An aspartate with its negative charge on a surface loop marks the site studied here on exosome complex component RRP46 from Polyphaga. The binder is a nanobody (VHH). Every structure and outcome below is a computational prediction, and none has been measured.

Target sequence: MSKLKSSCKLGILSRPDGSVLFSQDETTVVAGVYGPVESKANKALVEKACVEAHFRPKSGLPGVKDRLNESIIRNVCEAAIATAMYPRTSVVVVIQEMQNNGQLISCALNAACLALLDSGIDMKCMFAAVTCFIHKDESLVFTPPINEDQVKAMFMFVFDSVEKSIIASHTDGSFSVEQYKDALSLCKEECANMFDFFKKSLTIK

Starting nanobody: QVQLVESGGGLVQAEGSLRLSCLVSGDDFDVFAVGWYRQAPGKQREFVARIKRNGKAYYADSVRGRFTISKDNSKKTLYLQMGSLQPEDTAVYYCRLIEAGGYWGQGTQVTVSS

This is the structural model for those sequences.
């Protein structure tokens, strides 16, 4: 049984080639995917697609954390897109933060995957991102704590759909090796529910 | 469980035309994007065209204006109408149900003579 409540609306934007309004618990983002389109001369790669990502915060200009999120999104998308099949093109992934109630980066990554799938671009694999927390009381849960000082550790994993292997991870805080193993196992179980959600979202429409 | 069978390839003169067909078995034809890829000798397989569930078509720049992708949902068949063919279009053409980690057919050879 999935511990995360997810909802999405695919194809919600007219200009991108794929788009989604995606919510996970109370975190919400809009994702749009453009391309493959002809690359600008200074960005063209002869043998593959150039993957770009842009992460836009709810308000203001992007800060350091937003640029980190952008880099993570770009790297994961580049690993998952079948880029070698699209020489001299660009694929641009744009994520707009709408509401952040914790788990923003995993919400953004899942939205990016859904928008890529909606665009019909060929992918080597789907990917799903799951975040979990260790609270001060040592409990391991998906729910971000109401109070940030109640967080002992945070784990974010990105899994591929084919081998269920880790594409990317980010951890923060203090934790034991056993806690890490438990977090990984928990997130791996939940990513299967996320992949099922992706397939269901695509087939219902 | 998904099978893809390409047909319609052959030898054609430059500036000529061909129509490729792909019969897709299974229930996912209407759900995912479907497309054509090609692989010339000594090169990696590359995207040619795709058509999304909503009917919108996309083309590689090298074929835009010369090729037309279409599908017939009742026949579960994907088509590629190729016009103004040039020798550089010579390749094995594959159809594909565009689902991550999806399936390939065995392909159909297109050879364009000068």
């Amino acid at each position: 049984m999935s511990k995360l409540k997810s909802s999405c609306k695919l194809g919600i934007l007219s200009r991108p080639d794929g788009s989604v309004l995606f919510s996970q618990d109370e975190t919400t983002v809009v994702a749009g995917v453009y391309g493959p389109v002809e690359s600008k001369a200074n960005k063209a790669l002869v043998e593959k697609a150039c993957v770009e990502a842009h992460f836009r915060p709810k308000s203001g200009l992007p800060g350091v954390k937003d640029r980190l999120n952008e880099s993570i999104i770009r790297n994961v998308c580049e690993a998952a897109i079948a880029t070698a099949m699209y020489p001299r093109t660009s694929v641009v992934v744009v994520i707009q933060e709408m509401q952040n109630n914790g788990q923003l980066i995993s919400c953004a990554l899942n939205a990016a995957c859904l928008a890529l799938l909606d665009s019909g671009i060929d992918m080597k694999c789907m990917f799903a991102a799951v975040t979990c927390f260790i609270h001060k009381d040592e409990s391991l849960v998906f729910t971000p704590p109401i109070n940030e000082d109640q967080v002992k550790a945070m784990f974010m994993f990105v899994f591929d759909s084919v081998e269920k292997s880790i594409i990317a991870s980010h951890t923060d805080g203090s934790f034991s090796v056993e806690q890490y193993k438990d977090a990984l196992s928990l997130c791996k179980e939940e990513c299967a529910n996320m992949f099922d959600f992706f397939k269901k979202s695509l087939t219902i429409k | 469980q998904v099978q893809l069978v390409e047909s319609g390839g052959g030898l054609v003169q430059a500036e000529g035309s061909l129509r490729l067909s792909c019969l897709v078995s299974g229930d996912d034809f209407d759900v995912f994007a479907v497309g054509w890829y090609r692989q010339a000798p000594g090169k990696q397989r590359e995207f040619v065209a795709r058509i999304k569930r909503n009917g919108k078509a996309y083309y590689a720049d090298s074929v835009r204006g010369r090729f037309t992708i279409s599908k017939d949902n009742s026949k579960k068949t994907l088509y590629l109408q190729m016009g103004s063919l040039q020798p550089e279009d010579t390749a094995v053409y594959y159809c594909r149900l565009i689902e991550a980690g999806g399936y390939w057919g065995q392909g159909t050879q297109v050879t364009v003579s000068s």

Residues are numbered sequentially along each chain, with no antibody numbering scheme. The aspartate is the target's D122, and in the starting model the binder's Y37, R96 and I98 gather around it. CDR2 faces the target's D17 and D118, CDR1 lies near its T203, and framework residues cover its M85, Y86 and P87. Each variant makes one change to the baseline, the best design up to that point.

What happens with R53Y, in the binder's CDR2? The variant ranks lower than the baseline. The arginine only grazes the target's L202, whereas the tyrosine rests against L202 and D118 and hydrogen-bonds to the latter. Other contacts appear too, but the binder's Y37, R50 and Y58 lose hydrogen bonds to the target's Y86, G35 and D17, respectively. Accommodating the ring may cost more elsewhere than it gains locally.

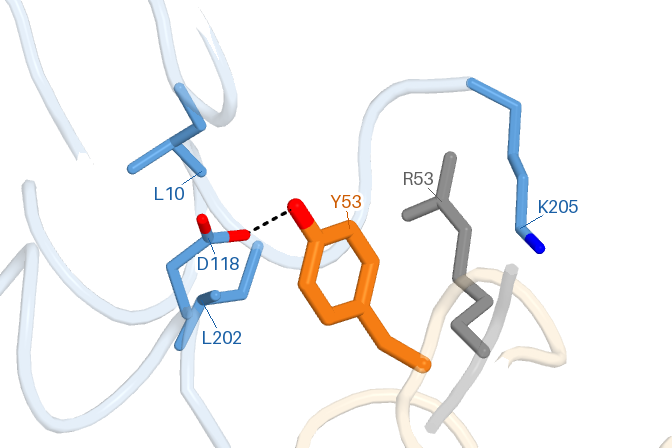
R53Y beside the target's D118, L202 and K205, with the old side chain in gray, the new one in orange and target residues in blue. In every panel, a dashed line is a polar contact in that particular model; a bond that most other predictions lack is treated as absent in the text.

How does R96H, in CDR3, affect the design? The predicted effect is strongly negative. The arginine lies against the target's D122 and forms a salt bridge with it, and with histidine the complex cannot be modelled with confidence. Histidine is shorter and mostly uncharged at neutral pH, so it probably cannot supply the same pairing. R96 stays.

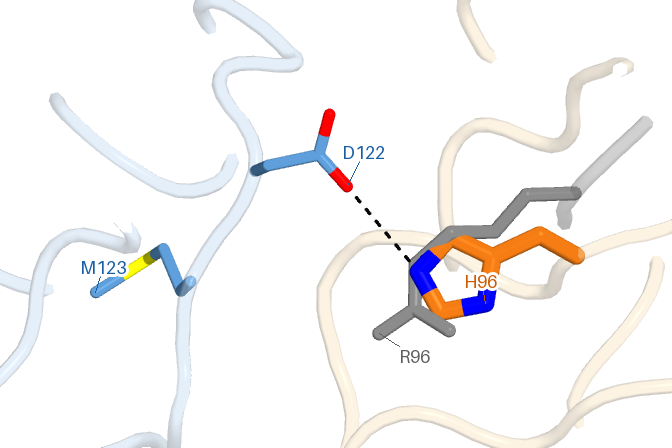
R96H, shown with the target's D122 and M123.

What does Y58T do in CDR2? It is predicted to be deleterious. The tyrosine leans on the target's D17 and hydrogen-bonds to it, while the threonine makes no lasting contact with the target. The backbone hydrogen bond from the binder's G101 to the target's M123 also disappears. Threonine has a hydroxyl too, but apparently carries it too close to the backbone to reach D17.

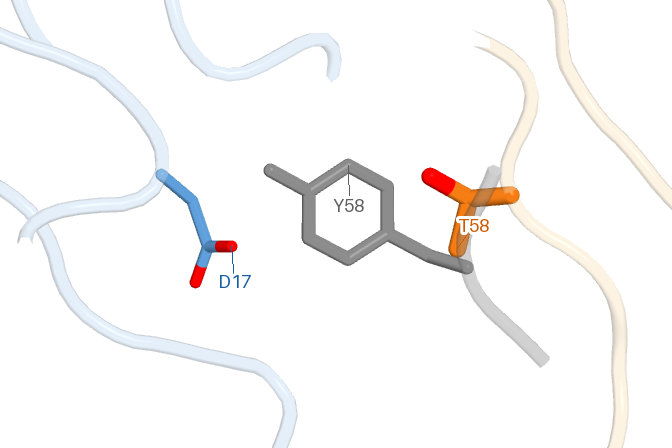
Y58T and the target's D17.

How does phenylalanine fare in CDR2, as R53F? This variant ranks far lower. The arginine's light touch on the target's L202 gives way to a complex with no reliable arrangement. Both aromatic residues have now ranked below arginine, which suggests that a rigid, uncharged ring suits this spot poorly. Tyrosine may suffer less because its hydroxyl can bond to the target's D118.

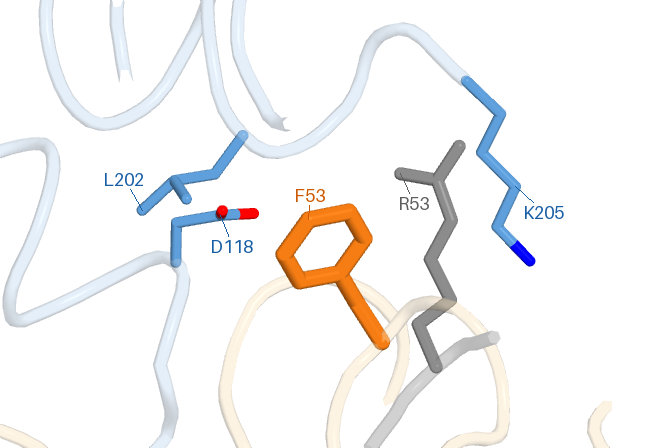
R53F, with the target's D118, L202 and K205.

What follows from R50M, also in CDR2? The change is predicted to be highly deleterious. The arginine sits against the target's G120 and hydrogen-bonds to the backbone at G35 and S119. With methionine, the binder's placement becomes uncertain. Methionine is long and flexible but has no hydrogen-bond donor in its side chain, so the polar end of arginine is probably what this position needs.

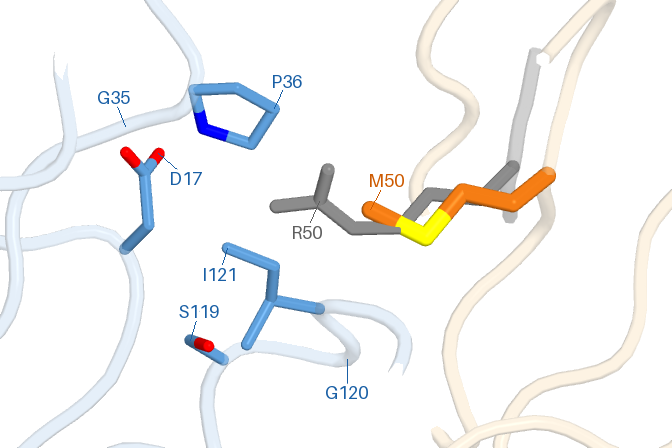
R50M among the target's D17, G35, P36, S119, G120 and I121.

Where does I98Y, in CDR3, leave the design? It ranks below the baseline. The isoleucine touches the target's D122, and the tyrosine spreads over G120 and I121 as well. CDR1 also gains contacts, including a salt bridge from the binder's D28 to the target's K199. However, the binder's Y37 stops resting on D122, and its F47 and G101 lose backbone hydrogen bonds to the target's M85 and M123. The larger ring seems to shift the binder at the expense of its central contacts.

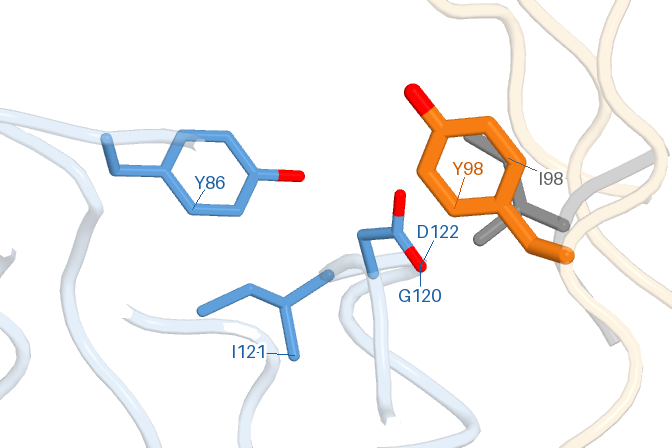
I98Y against the target's Y86, G120, I121 and D122.

What is the result of R53K in CDR2? The predicted effect is positive. Where arginine grazes the target's L202, lysine brushes the stretch from L202 to K205. The binder's F32 settles onto L202, although its R50 loses the hydrogen bond to the target's G35. Such light contacts do not fully explain the gain, but a slim, flexible, charged chain may fit this edge more easily than arginine's broad tip or an aromatic ring. K53 becomes part of the baseline.

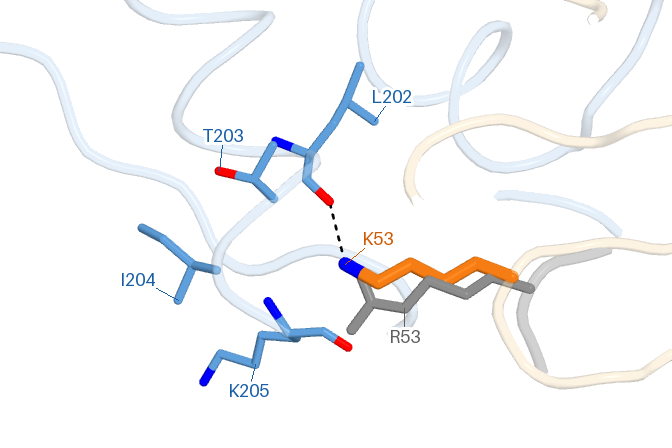
R53K alongside the target's L202, T203, I204 and K205.

How does the new baseline respond to R50G in CDR2? The variant ranks much lower. Here the arginine lies on the target's G120 and hydrogen-bonds to the backbone of S119 and G120, and with glycine no dependable binding mode emerges. Methionine keeps some bulk and glycine keeps none, yet both fare badly, which again points to the charged, hydrogen-bonding tip.

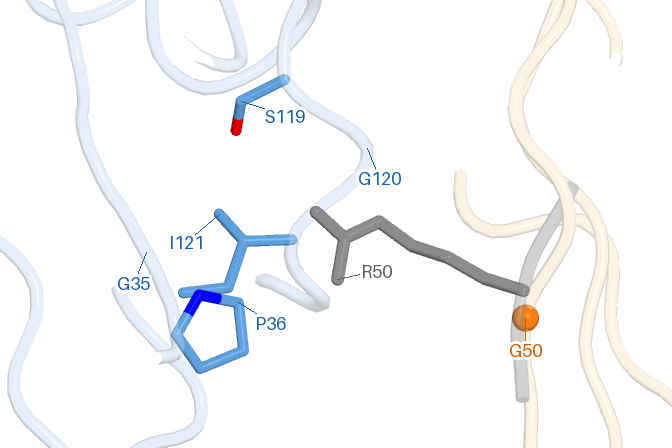
R50G, shown with the target's G35, P36, S119, G120 and I121.

What does F32S do in CDR1? Its predicted effect is large and negative. The phenylalanine ring covers the target's L202, but serine keeps no consistent contact, and the backbone bond between the binder's G101 and the target's M123 is lost. A small polar side chain is presumably a poor partner for leucine, so F32 remains.

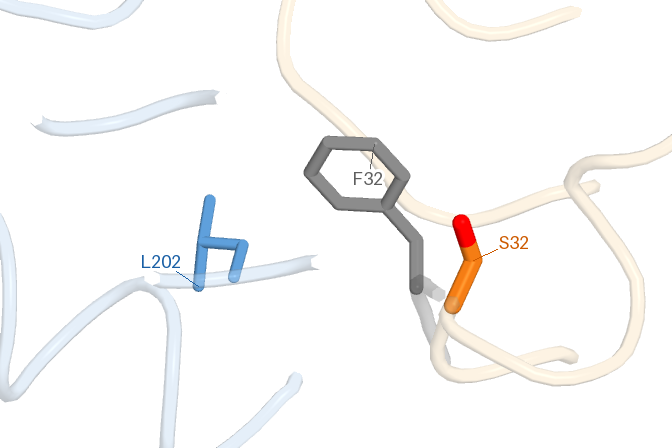
F32S and the target's L202.

And what about its CDR1 neighbour, with V31G? This change is predicted to be strongly deleterious. Valine nestles against the target's T203, whereas glycine only skims L202 and T203. Removing the side chain takes away nonpolar surface and frees the backbone, and either could loosen the fit of CDR1 against this helix.

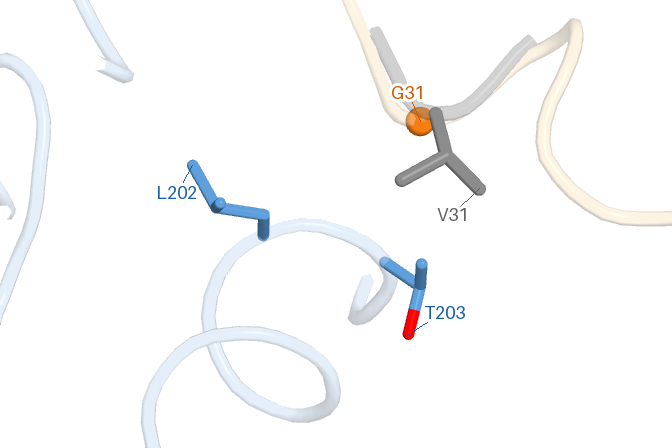
V31G near the target's L202 and T203.

How does F32G compare with the baseline? It ranks far lower. Like serine, glycine gives up the ring's contact with the target's L202 and makes no stable one of its own, and the binder's G101 again loses its bond to the target's M123. The shared result suggests that the missing ring is the problem, more than anything particular to serine. The ring may also help hold the binder's loops in shape.

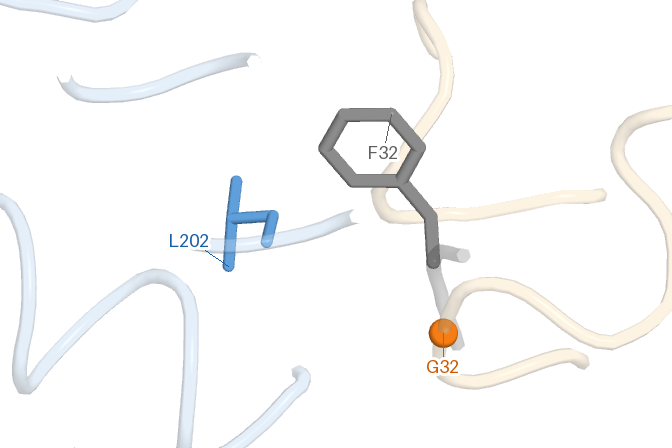
F32G and the target's L202.

What comes of I98K in CDR3? The predicted effect is sharply negative. Isoleucine rests on the target's D122, and with lysine the binder cannot be placed confidently. A positive charge beside an aspartate looks attractive, but the binder's R96 already pairs with D122, and a second charge may crowd or repel it. Taken with the tyrosine result, this suggests a preference for a compact nonpolar residue.

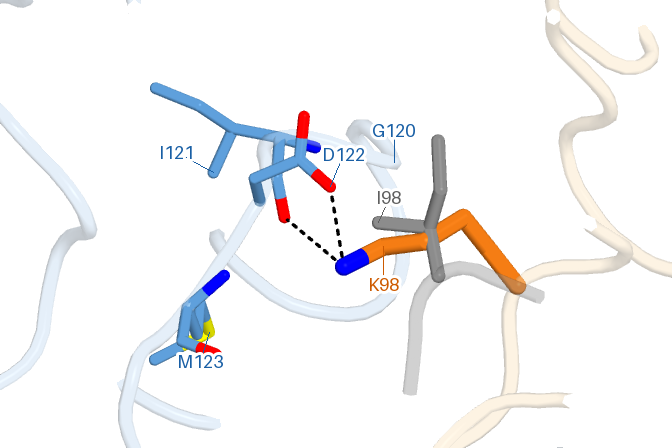
I98K beside the target's G120, I121, D122 and M123.

What is the effect of A33L in CDR1? The variant ranks far below the baseline. Alanine just reaches the target's G120, and leucine leaves the modelled complex without a trustworthy arrangement. Because glycine has no side chain, the binder here approaches the target's backbone directly, and there is probably no room for leucine's extra bulk.

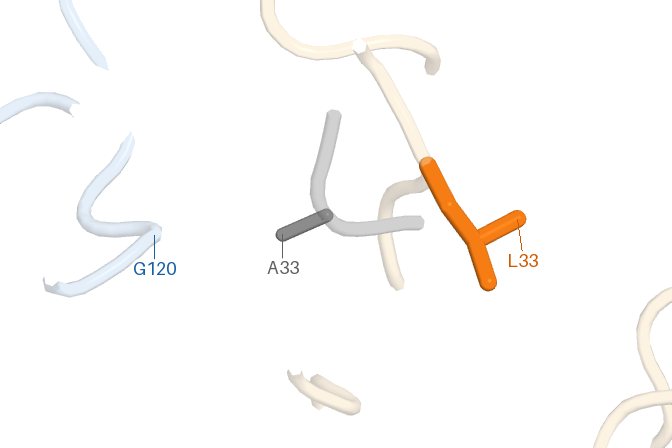
A33L near the target's G120, with the variant laid onto the earlier design's pose.

How does G101M, in CDR3, turn out? It is predicted to be very deleterious. The glycine forms backbone hydrogen bonds with the target's M123 and K124. Methionine instead presses against M123, C125 and M126, while the binder's A100 loses its contacts with C125 and M126 and its K52 comes away from the target's S119. The new side chain appears to displace its neighbour from that patch, and the loop may also need glycine's backbone freedom.

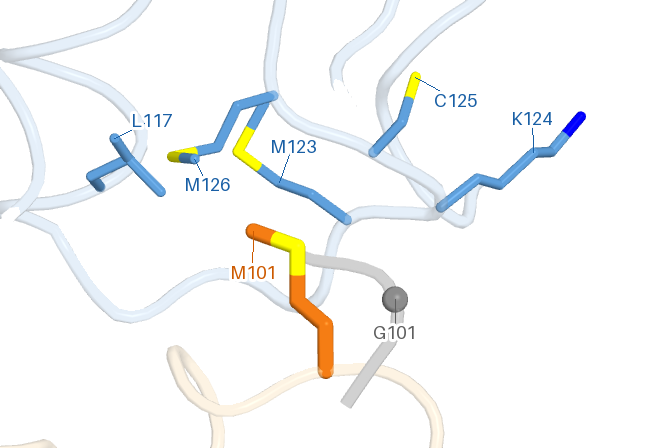
G101M among the target's L117, M123, K124, C125 and M126.

What does A100P do to the design through CDR3? This change is predicted to be beneficial. Alanine touches the target's C125 and M126, and proline keeps both while reaching L117 and M123. Its nonpolar ring plausibly fills this hydrophobic patch better and may stiffen the loop. The binder's G101 loses its backbone bond to M123, so that bond is evidently dispensable here. P100 joins K53 in the baseline.

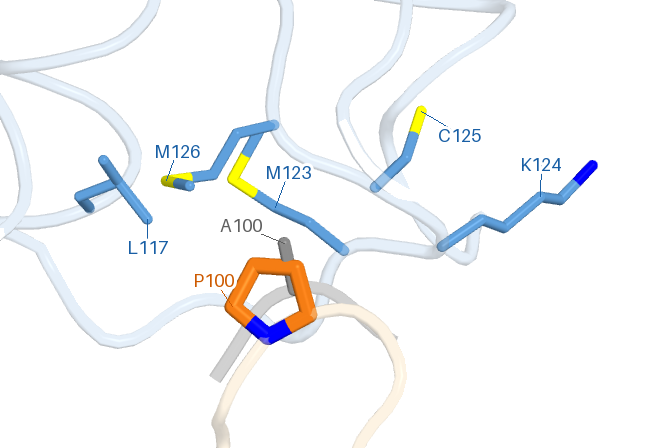
A100P with the target's L117, M123, K124, C125 and M126.

What difference does V31I make in CDR1? It is predicted to be neutral. In this baseline valine contacts the target's L202 and T203, and isoleucine does the same. Either branched nonpolar side chain seems to provide what glycine lacks, with nothing evident gained from the extra carbon. The baseline keeps V31.

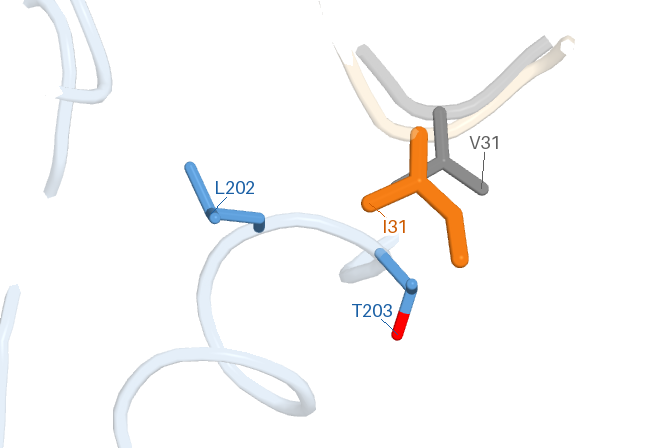
V31I against the target's L202 and T203.

How does P100S, in CDR3, rank? It comes out much lower. Proline sits among the target's L117, M123, C125 and M126, while serine holds no steady contact at all. The binder seems to shift: its F32, A33 and R45 gain contacts, but V31 leaves the target's T203, and Y37 and I98 lose interactions with D122. Since even alanine engages this patch, serine's polarity is a likely cause, along with the loss of the ring.

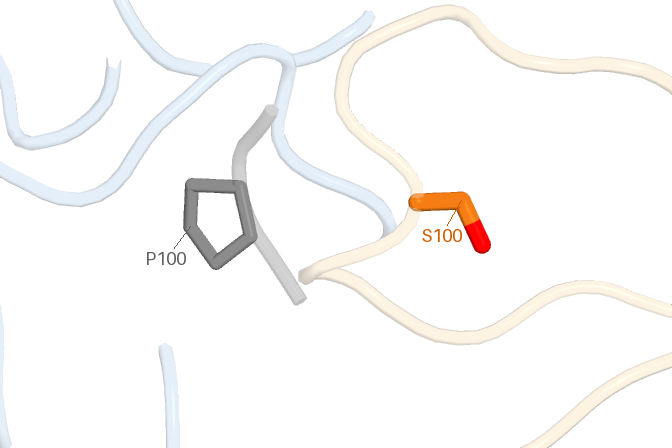
P100S, with the old binder laid onto the new pose and no target residues drawn.

What happens with Y58K in CDR2? The variant ranks higher. Tyrosine lies against the target's D17, whereas lysine keeps that contact, adds a salt bridge to D17 and touches P36. The binder's R50 also pairs with D17 and its F47 reaches P36, although its V31, K52 and P100 lose contact with the target's L202, S119 and M123, respectively. Threonine apparently falls short of D17, tyrosine reaches it, and lysine offers both reach and opposite charge. K58 is kept.

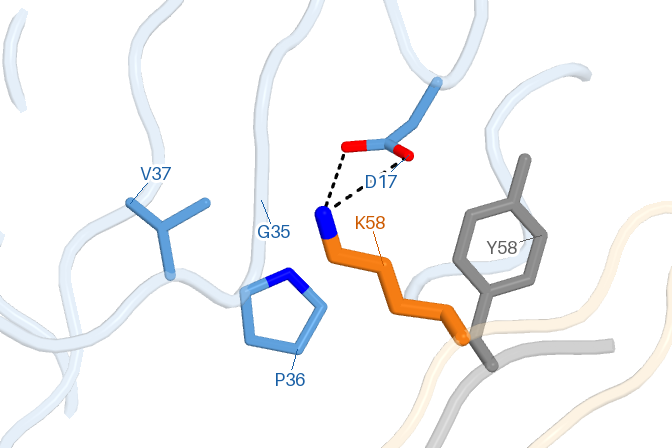
Y58K beside the target's D17, G35, P36 and V37.

The best design overall carries R53K, Y58K and A100P. It ranks far higher than the starting nanobody, and its interface is predicted with confidence.

Final nanobody: QVQLVESGGGLVQAEGSLRLSCLVSGDDFDVFAVGWYRQAPGKQREFVARIKKNGKAKYADSVRGRFTISKDNSKKTLYLQMGSLQPEDTAVYYCRLIEPGGYWGQGTQVTVSS

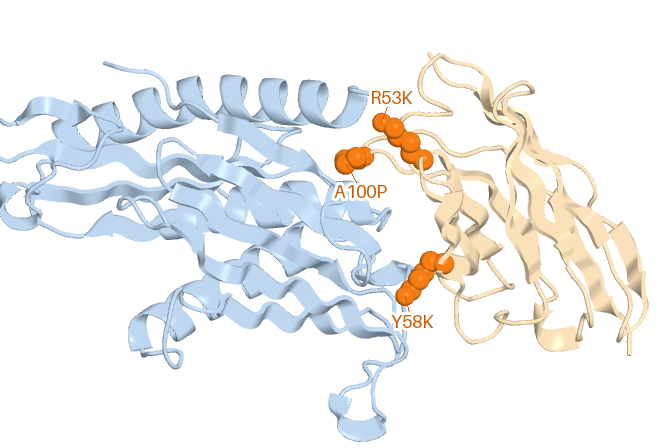
The whole final complex, with the target in pale blue, the binder in pale orange and the side chains that differ from the start as orange spheres.

For this target, the predictions favor long, positively charged side chains facing its aspartates. The binder's R96 pairs with the target's D122, and its R50 and K58 pair with D17, with R50 also bonding to the backbone of S119. The binder's K52 forms a salt bridge with the target's D118, though no variant tests it. At position 53, lysine is the best of the residues tried, and in the final model it hydrogen-bonds to the backbone of the target's I204.

Around these charges, the predictions favor nonpolar residues of fitting size: proline at binder position 100 for the patch of L117, C125 and M126, isoleucine at 98 beside D122, and valine or isoleucine at 31 against T203. Phenylalanine is preferred at 32, even though it has no steady target contact in the final model. Binder positions 33 and 101 appear best left small. The framework's Y37, E46, F47 and W104 cover the target's M85 to P87, but their roles are untested.

The predictions argue against removing the arginine at binder position 50 or 96, putting an aromatic ring at 53, adding a ring or a charge at 98, shrinking 31, 32 or 58, and placing serine at 100. They also caution against judging a change by its new contacts alone, since the larger rings at 53 and 98 touch more of the target while established hydrogen bonds are lost elsewhere.